Client: The target is a serine--tRNA ligase from Pseudomonadota. Its site combines greasy helix surfaces, charged side chains and a strand edge with backbone hydrogen bonds to satisfy. How can one minibinder suit them all?

The target sequence is: MIRQHQFEKVELVQLVAPASSYDALEALTRHAEVILQRLELHYRVVALCTTDLSFSAAKTYDLEVWLPGQQRFREISSCSNFEAFQARRIKARWRNPETGKPEFLHTLNGSGLAVGRTLVAIMENYQHATGRIRVPEPLQPYMGGMTEIA

The starting binder is: MTDEEDREIEREAWEEIDARGGGEDPDLLRLRAGLRQWAVDVLRELPPAREGLEVRVRVHPDSQ

Predicted structure:
């Protein structure tokens, strides 16, 4: 079977000075939240405990969206601080102006949006009883002004 | 999340969309593209813009 759909995600990537990396993680997570807030989707933020972290992540927040048709929260974004783990492998350094010494940067990554699952969330949250799907207001200009999909 | 986890989330989502007949609906496909582009535009313009923040679209071609 040949699938014709491309798999897309919007990704957030950042390299920062180590002293700033945890503040940067909070800001990165808030940016991913803005997407869900502007779509008026019900969601929650889950800070993963140490045993649930991926191999190289030092701290991770998951965003989970409520899917009323499935009656469950499903992961839609994950924002992680990897500290220097990846920077050491690629030798990404900066000179700390306060110490004068080179240090490895910290890397951050976020799944800013899992596009397909977000579309499922829109379909489930914006569907009329008739089966028509209302286009969220912020997306209407991207649809040429269309307000509903039959 | 790893690249494999991302692919699985997207594969599962498209199976759910296809089960509803939406994988061939041109308006839903347009909405998907609009959602992607809107999200990119929002994330690139959120104040304050942070130095070093890169917004990427990761695309995995479906060649099977």
């Amino acid at each position: 079977m040949i699938r014709q759909h491309q798999f897309e995600k919007v990704e957030l990537v950042q390299l920062v000075a180590p002293a700033s990396s945890y503040d940067a993680l909070e800001a990165l997570t808030r940016h991913a939240e803005v997407i869900l807030q502007r779509l008026e989707l019900h969601y929650r933020v889950v800070a993963l405990c140490t045993t649930d972290l991926s191999f190289s992540a030092a701290k991770t927040y998951d965003l989970e969206v409520w899917l009323p048709g499935q009656q469950r929260f499903r992961e839609i974004s994950s924002c992680s601080n990897f500290e220097a783990f990846q920077a050491r492998r690629i030798k990404a350094r900066w000179r700390n102006p306060e110490t004068g010494k080179p240090e490895f940067l910290h890397t951050l990554n976020g799944s800013g949006l899992a596009v397909g699952r977000t579309l499922v969330a829109i379909m489930e949250n914006y569907q009329h009883a008739t089966g028509r799907i209302r286009v969220p207001e912020p997306l209407q200009p991207y649809m040429g002004g269309m307000t509903e999909i039959a | 999340m790893t690249d494999e986890e991302d692919r699985e989330i997207e594969r599962e989502a498209w199976e759910e969309i296809d089960a509803r007949g939406g994988g061939e609906d041109p308006d839903l496909l347009r909405l998907r593209a609009g959602l992607r582009q809107w999200a990119v535009d929002v994330l690139r313009e959120l104040p304050p813009a942070r130095e070093g923040l890169e917004v990427r679209v990761r695309v995995h071609p479906d060649s099977q």

Consultant: We can compare substitutions against the parent sequence, meaning the best design so far. All the structures and binding outcomes we discuss are computed, not measured.

Client: Binder L46 rests against target H31 and V34. Would L46F be a gain or a loss for binding?

Consultant: Neither, by prediction. Phenylalanine meets the same residues, so its bulk seems to add little. Leucine stays.

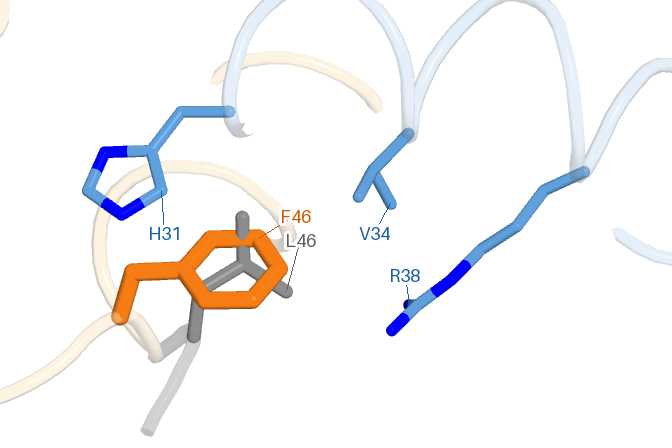
L46F near target H31, V34 and R38, with the old side chain gray, the new one orange and target residues blue. Only one of the repeated predictions is pictured each time, with dashes for its possible hydrogen bonds; only those that persist from model to model count as bonds in the text.

Client: W38, in the binder's second helix, touches target I35, R38, L39, P138, L139 and Y142. Does W38L strengthen binding?

Consultant: No, predicted binding stays about the same. Leucine retains target P138, L139 and Y142, which may be enough nonpolar cover. The parent sequence stands.

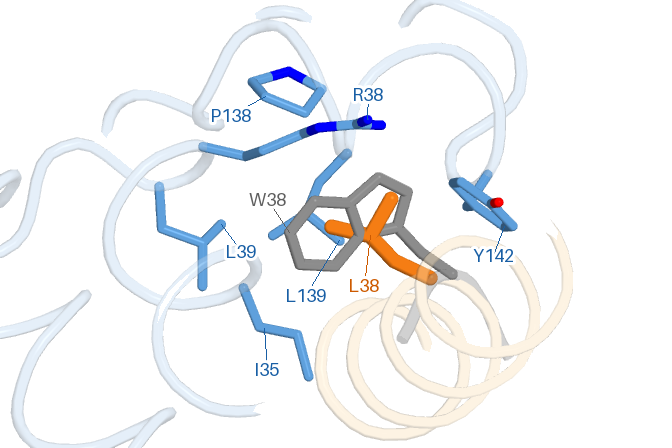
W38L with target I35, R38, L39, P138, L139 and Y142.

Client: Binder H60 lies against target F7 and pairs with its backbone. If the parent sequence acquires H60N, where would binding move?

Consultant: Probably nowhere, in the model. Asparagine loses the packing but keeps the backbone hydrogen bond, which needs no particular side chain. Histidine remains.

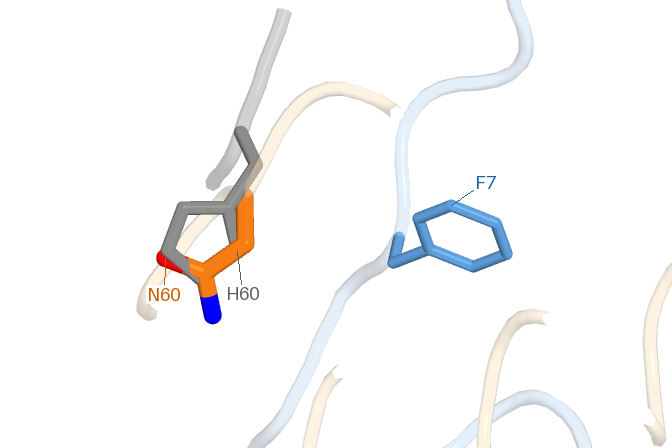
H60N beside target F7.

Client: D6, in the binder's first helix, forms a salt bridge with target K9. Would D6F be a gain or a loss?

Consultant: A predicted gain, and it enters the parent sequence. The ring contacts target F7, E8, K9 and A114. Burying that surface probably outweighs a salt bridge that must compete with water.

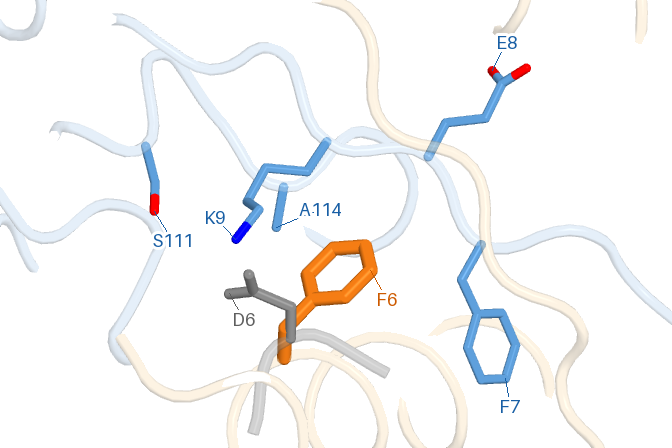
D6F with target F7, E8, K9 and A114.

Client: Binder E10 touches target F7, A114 and G116 and hydrogen-bonds to the backbone of G116 and R117. Does E10R strengthen binding?

Consultant: No, predicted binding gets far weaker, so glutamate stays. Arginine bonds to the backbone of target Q6 instead, and binder R11 and W14 lose target F7. Glutamate likely caps the start of a target helix, where free backbone NH groups welcome a negative acceptor. Arginine's side chain cannot fill that role.

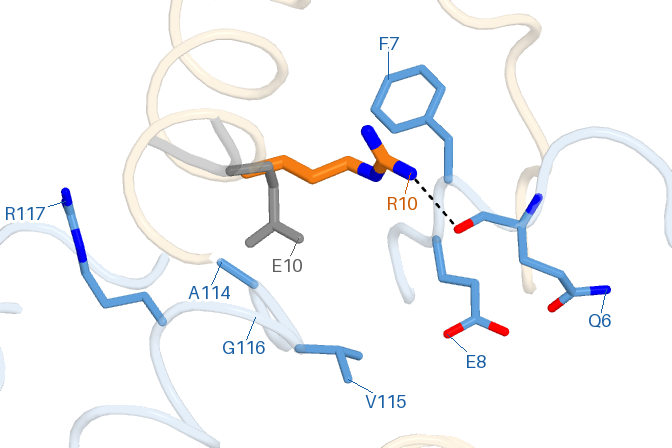
E10R with target Q6, F7, A114, G116 and R117.

Client: Binder D27 sits against target M146 and I149. Which way would binding move with D27L?

Consultant: It is expected to stay flat. Leucine looks better suited to these nonpolar partners but reaches no others, and it is not adopted.

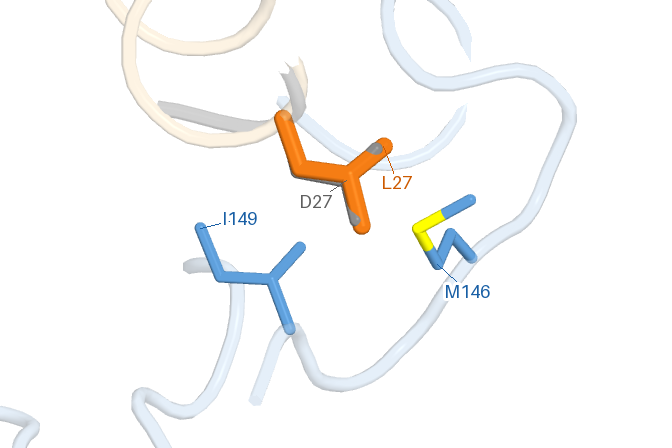
D27L beside target M146 and I149.

Client: Binder W38 still spans the patch between target I35 and Y142. Is W38Y a gain or a loss?

Consultant: Neither one, as modelled, so tryptophan stays. Tyrosine keeps every partner except target I35. Like leucine, it suggests that a smaller hydrophobic surface suffices.

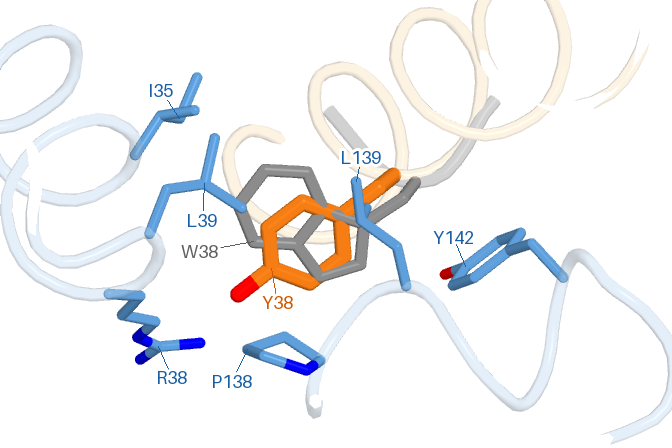
W38Y with target I35, R38, L39, P138, L139 and Y142.

Client: Binder R20 touches target M123, and binder R30 touches target M143. Do R20K and R30K together strengthen binding?

Consultant: No, computed binding is about level, and neither is kept. Binder K20 only grazes target M123 and E124, while K30 still meets target M143. Lysine preserves the charge and a long aliphatic stem, which may explain the tolerance.

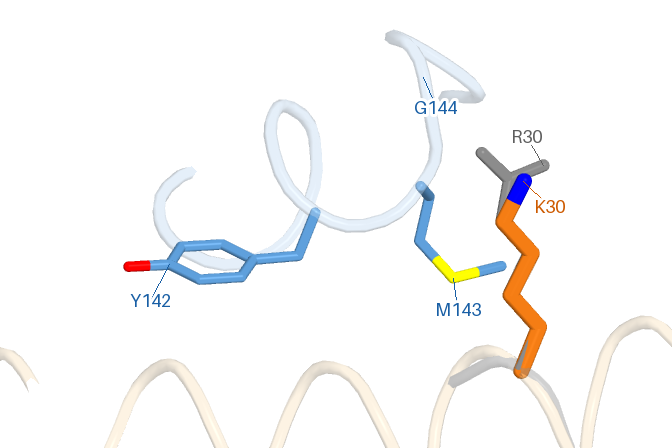
R30K near target Y142, M143 and G144.

Client: Suppose that same binder R30, against target M143, takes the substitution R30F. Where would binding go?

Consultant: Probably nowhere, by prediction. The ring adds target M146 while binder D27 loses it, perhaps an even trade. Arginine remains.

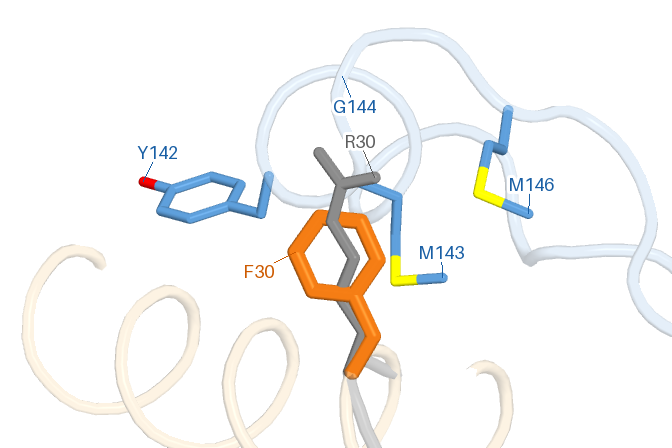
R30F near target Y142, M143 and M146.

Client: Binder A13 nestles against target G116 and R117, and binder V40 against target V10. Would A13L with V40Y be a gain or a loss?

Consultant: A large predicted loss, so both are dropped. Leucine contacts target L119 and V120 instead, and tyrosine hardly reaches target V10. The larger side chains may not fit where the smaller ones sit, but this design cannot assign blame to either.

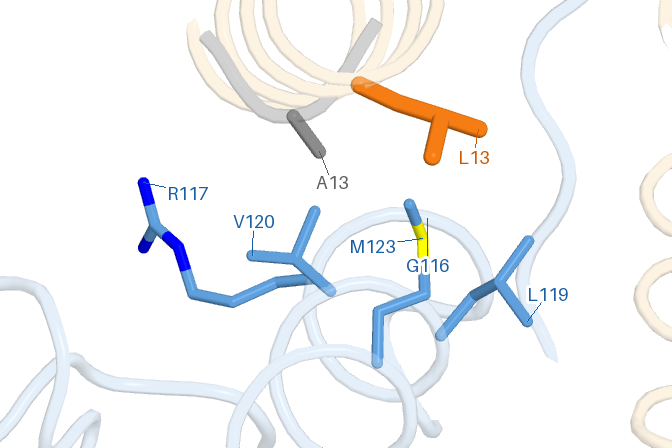
A13L with target G116, R117, L119 and V120.

Client: Binder R32 contacts target Q6, V115 and L119 and salt-bridges E8. Binder R58 pairs with the backbone of target K9 and salt-bridges E11. Does R32M with R58P strengthen binding?

Consultant: No, modelled binding stays about the same, and neither carries forward. Methionine keeps only target L119. Proline, which lacks a backbone NH, makes no lasting contact. The contacts do not explain why these losses cost so little.

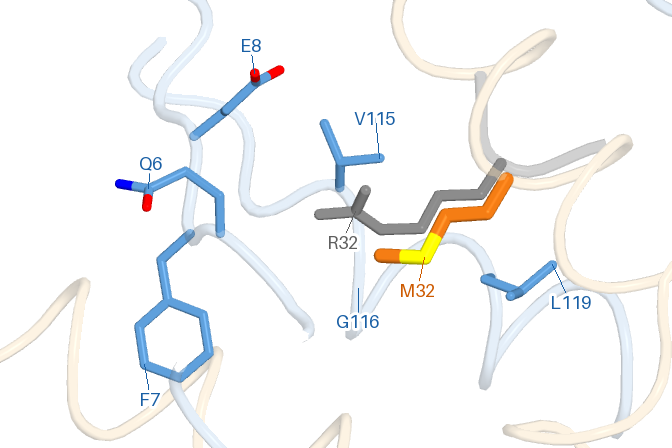
R32M with target Q6, E8, V115 and L119.

Client: Binder L31 lies among target L119, L139, M143 and I149. In which direction would L31F move binding?

Consultant: Neither, in the prediction. Phenylalanine also reaches target I122, V135 and P136, but leucine may already bury this patch adequately, and it stays.

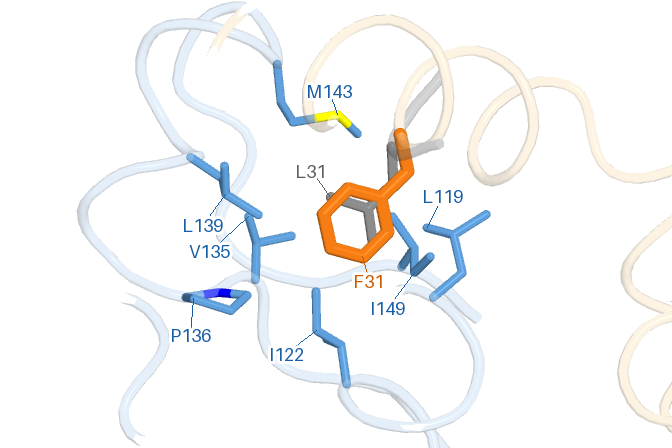
L31F with target L119, I122, V135, P136, L139, M143 and I149.

Client: G22, in the loop between the binder's helices, has no stable target contact. Would G22L be a gain or a loss?

Consultant: A computed gain, giving a new parent sequence. Leucine reaches target A150. Binder W14 also gains target G116 and L119, and binder I17 gains target M123, so the benefit may include better seating of the first helix.

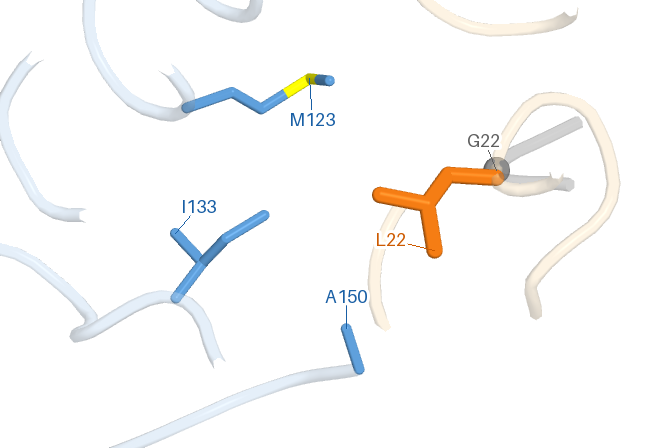
G22L near target M123, I133 and A150.

Client: Binder R30 leans on target M143 and hydrogen-bonds to its backbone. Does R30A strengthen binding?

Consultant: No, predicted binding holds about steady, although alanine scarcely meets target M143. With lysine and phenylalanine also tolerated, this side chain seems to contribute little. The parent sequence is unchanged.

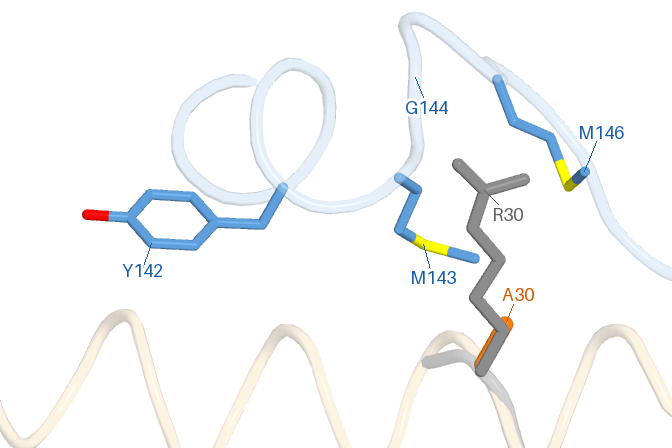
R30A near target Y142, M143 and M146.

Client: Binder E10 still bonds to the backbone of target G116 and R117. Where would binding move with E10Y?

Consultant: Downward, the model suggests, so glutamate is retained. Tyrosine touches target Q6, F7 and G116 but loses those hydrogen bonds. As with arginine, the new contacts apparently cannot replace the helix cap.

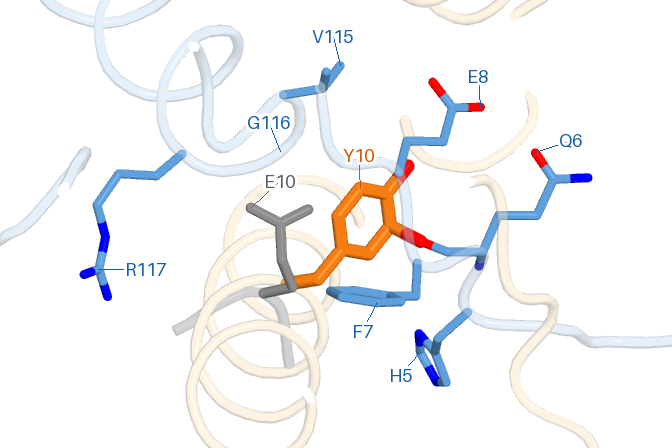
E10Y with target Q6, F7, G116 and R117.

Client: In the binder's loops, P47 makes a backbone hydrogen bond to target H31, and S63 brushes target Q4. Is P47A with S63P a gain or a loss?

Consultant: A predicted gain, and both join the parent sequence. Alanine only skims target H31, and proline has no persistent contact. Elsewhere, binder G52 gains a backbone pairing with target L15. Longer strand pairing may be the reason, though neither substitution can be credited alone.

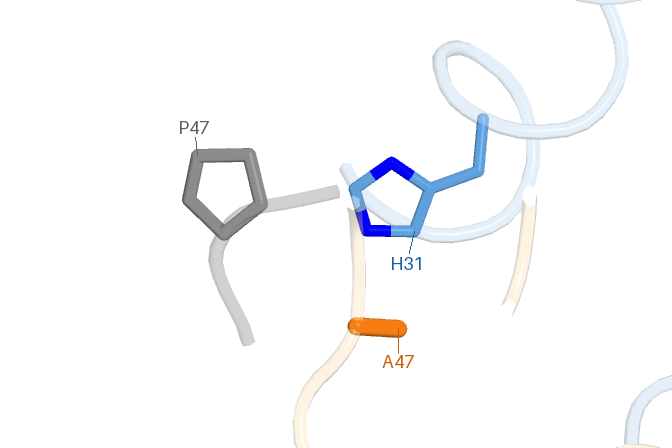
P47A near target H31, with the old binder laid onto the new pose.

Client: Binder R20 rests on target M123 and salt-bridges target E124. Does R20F strengthen binding?

Consultant: No, expected binding is much the same. The ring touches target M123 and Q127, perhaps offsetting the lost salt bridge. Arginine stays.

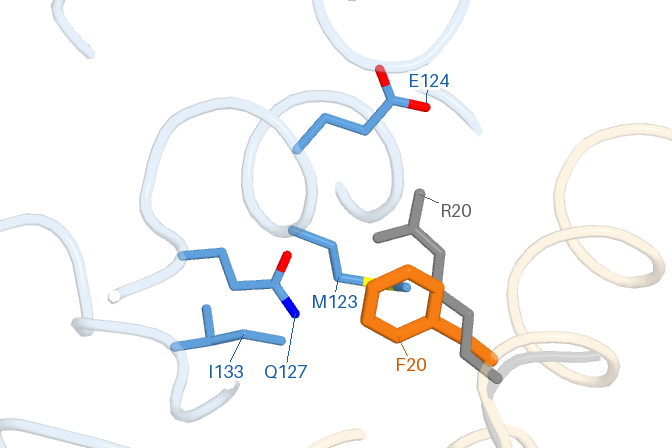
R20F with target M123, E124 and Q127.

Client: Binder L22 now contacts target M123. If the parent sequence acquires L22V, which way would binding move?

Consultant: Most likely downward, by prediction, so leucine remains. Valine hardly reaches target M123, and binder W14 loses target G116 and L119. Like glycine, valine may lack the reach to support this packing.

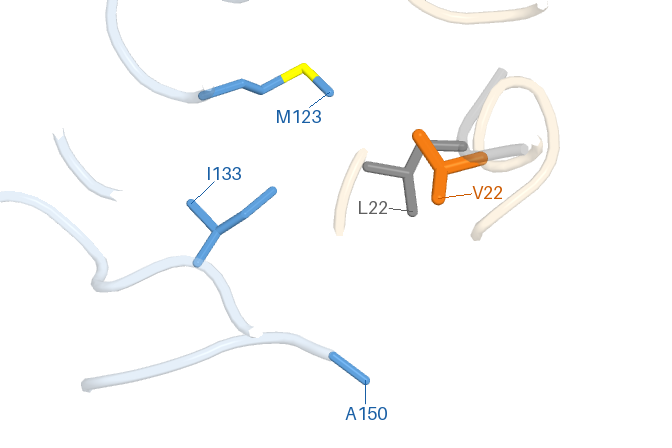
L22V near target M123, I133 and A150.

Client: Which design is best overall?

Consultant: The one carrying D6F, G22L, P47A and S63P. It is predicted to bind far better than the start, with a confidently modelled interface.

Its sequence is: MTDEEFREIEREAWEEIDARGLGEDPDLLRLRAGLRQWAVDVLRELAPAREGLEVRVRVHPDPQ

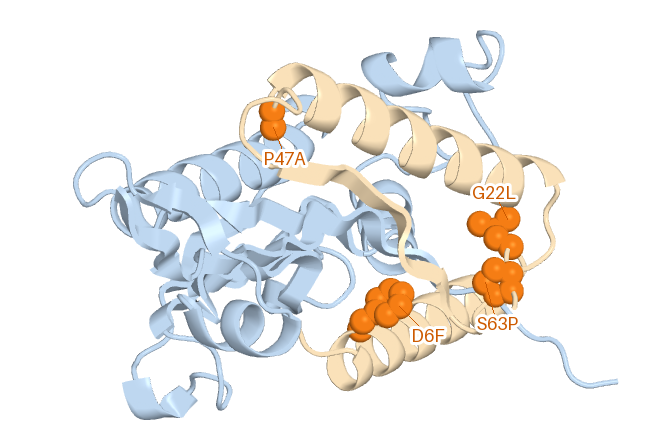
The final complex, with the target pale blue, the binder pale orange and side chains that differ from the start as orange spheres.

Client: What does this target want from a binder?

Consultant: The predictions favor glutamate at binder position 10, accepting hydrogen bonds from the backbone of target G116 and R117. They favor phenylalanine over aspartate at 6, and leucine over glycine or valine at 22. Alanine at 47 and proline at 63 are favored as a pair, alongside longer pairing with the target's strand edge.

Binder positions 31, 38 and 46 cover largely nonpolar target surface and accept other hydrophobic side chains, with no predicted reward for extra bulk. Positions 20 and 30 tolerate varied chemistry. The predictions argue against arginine or tyrosine at 10, shortening the leucine at 22, and enlarging 13 and 40 together.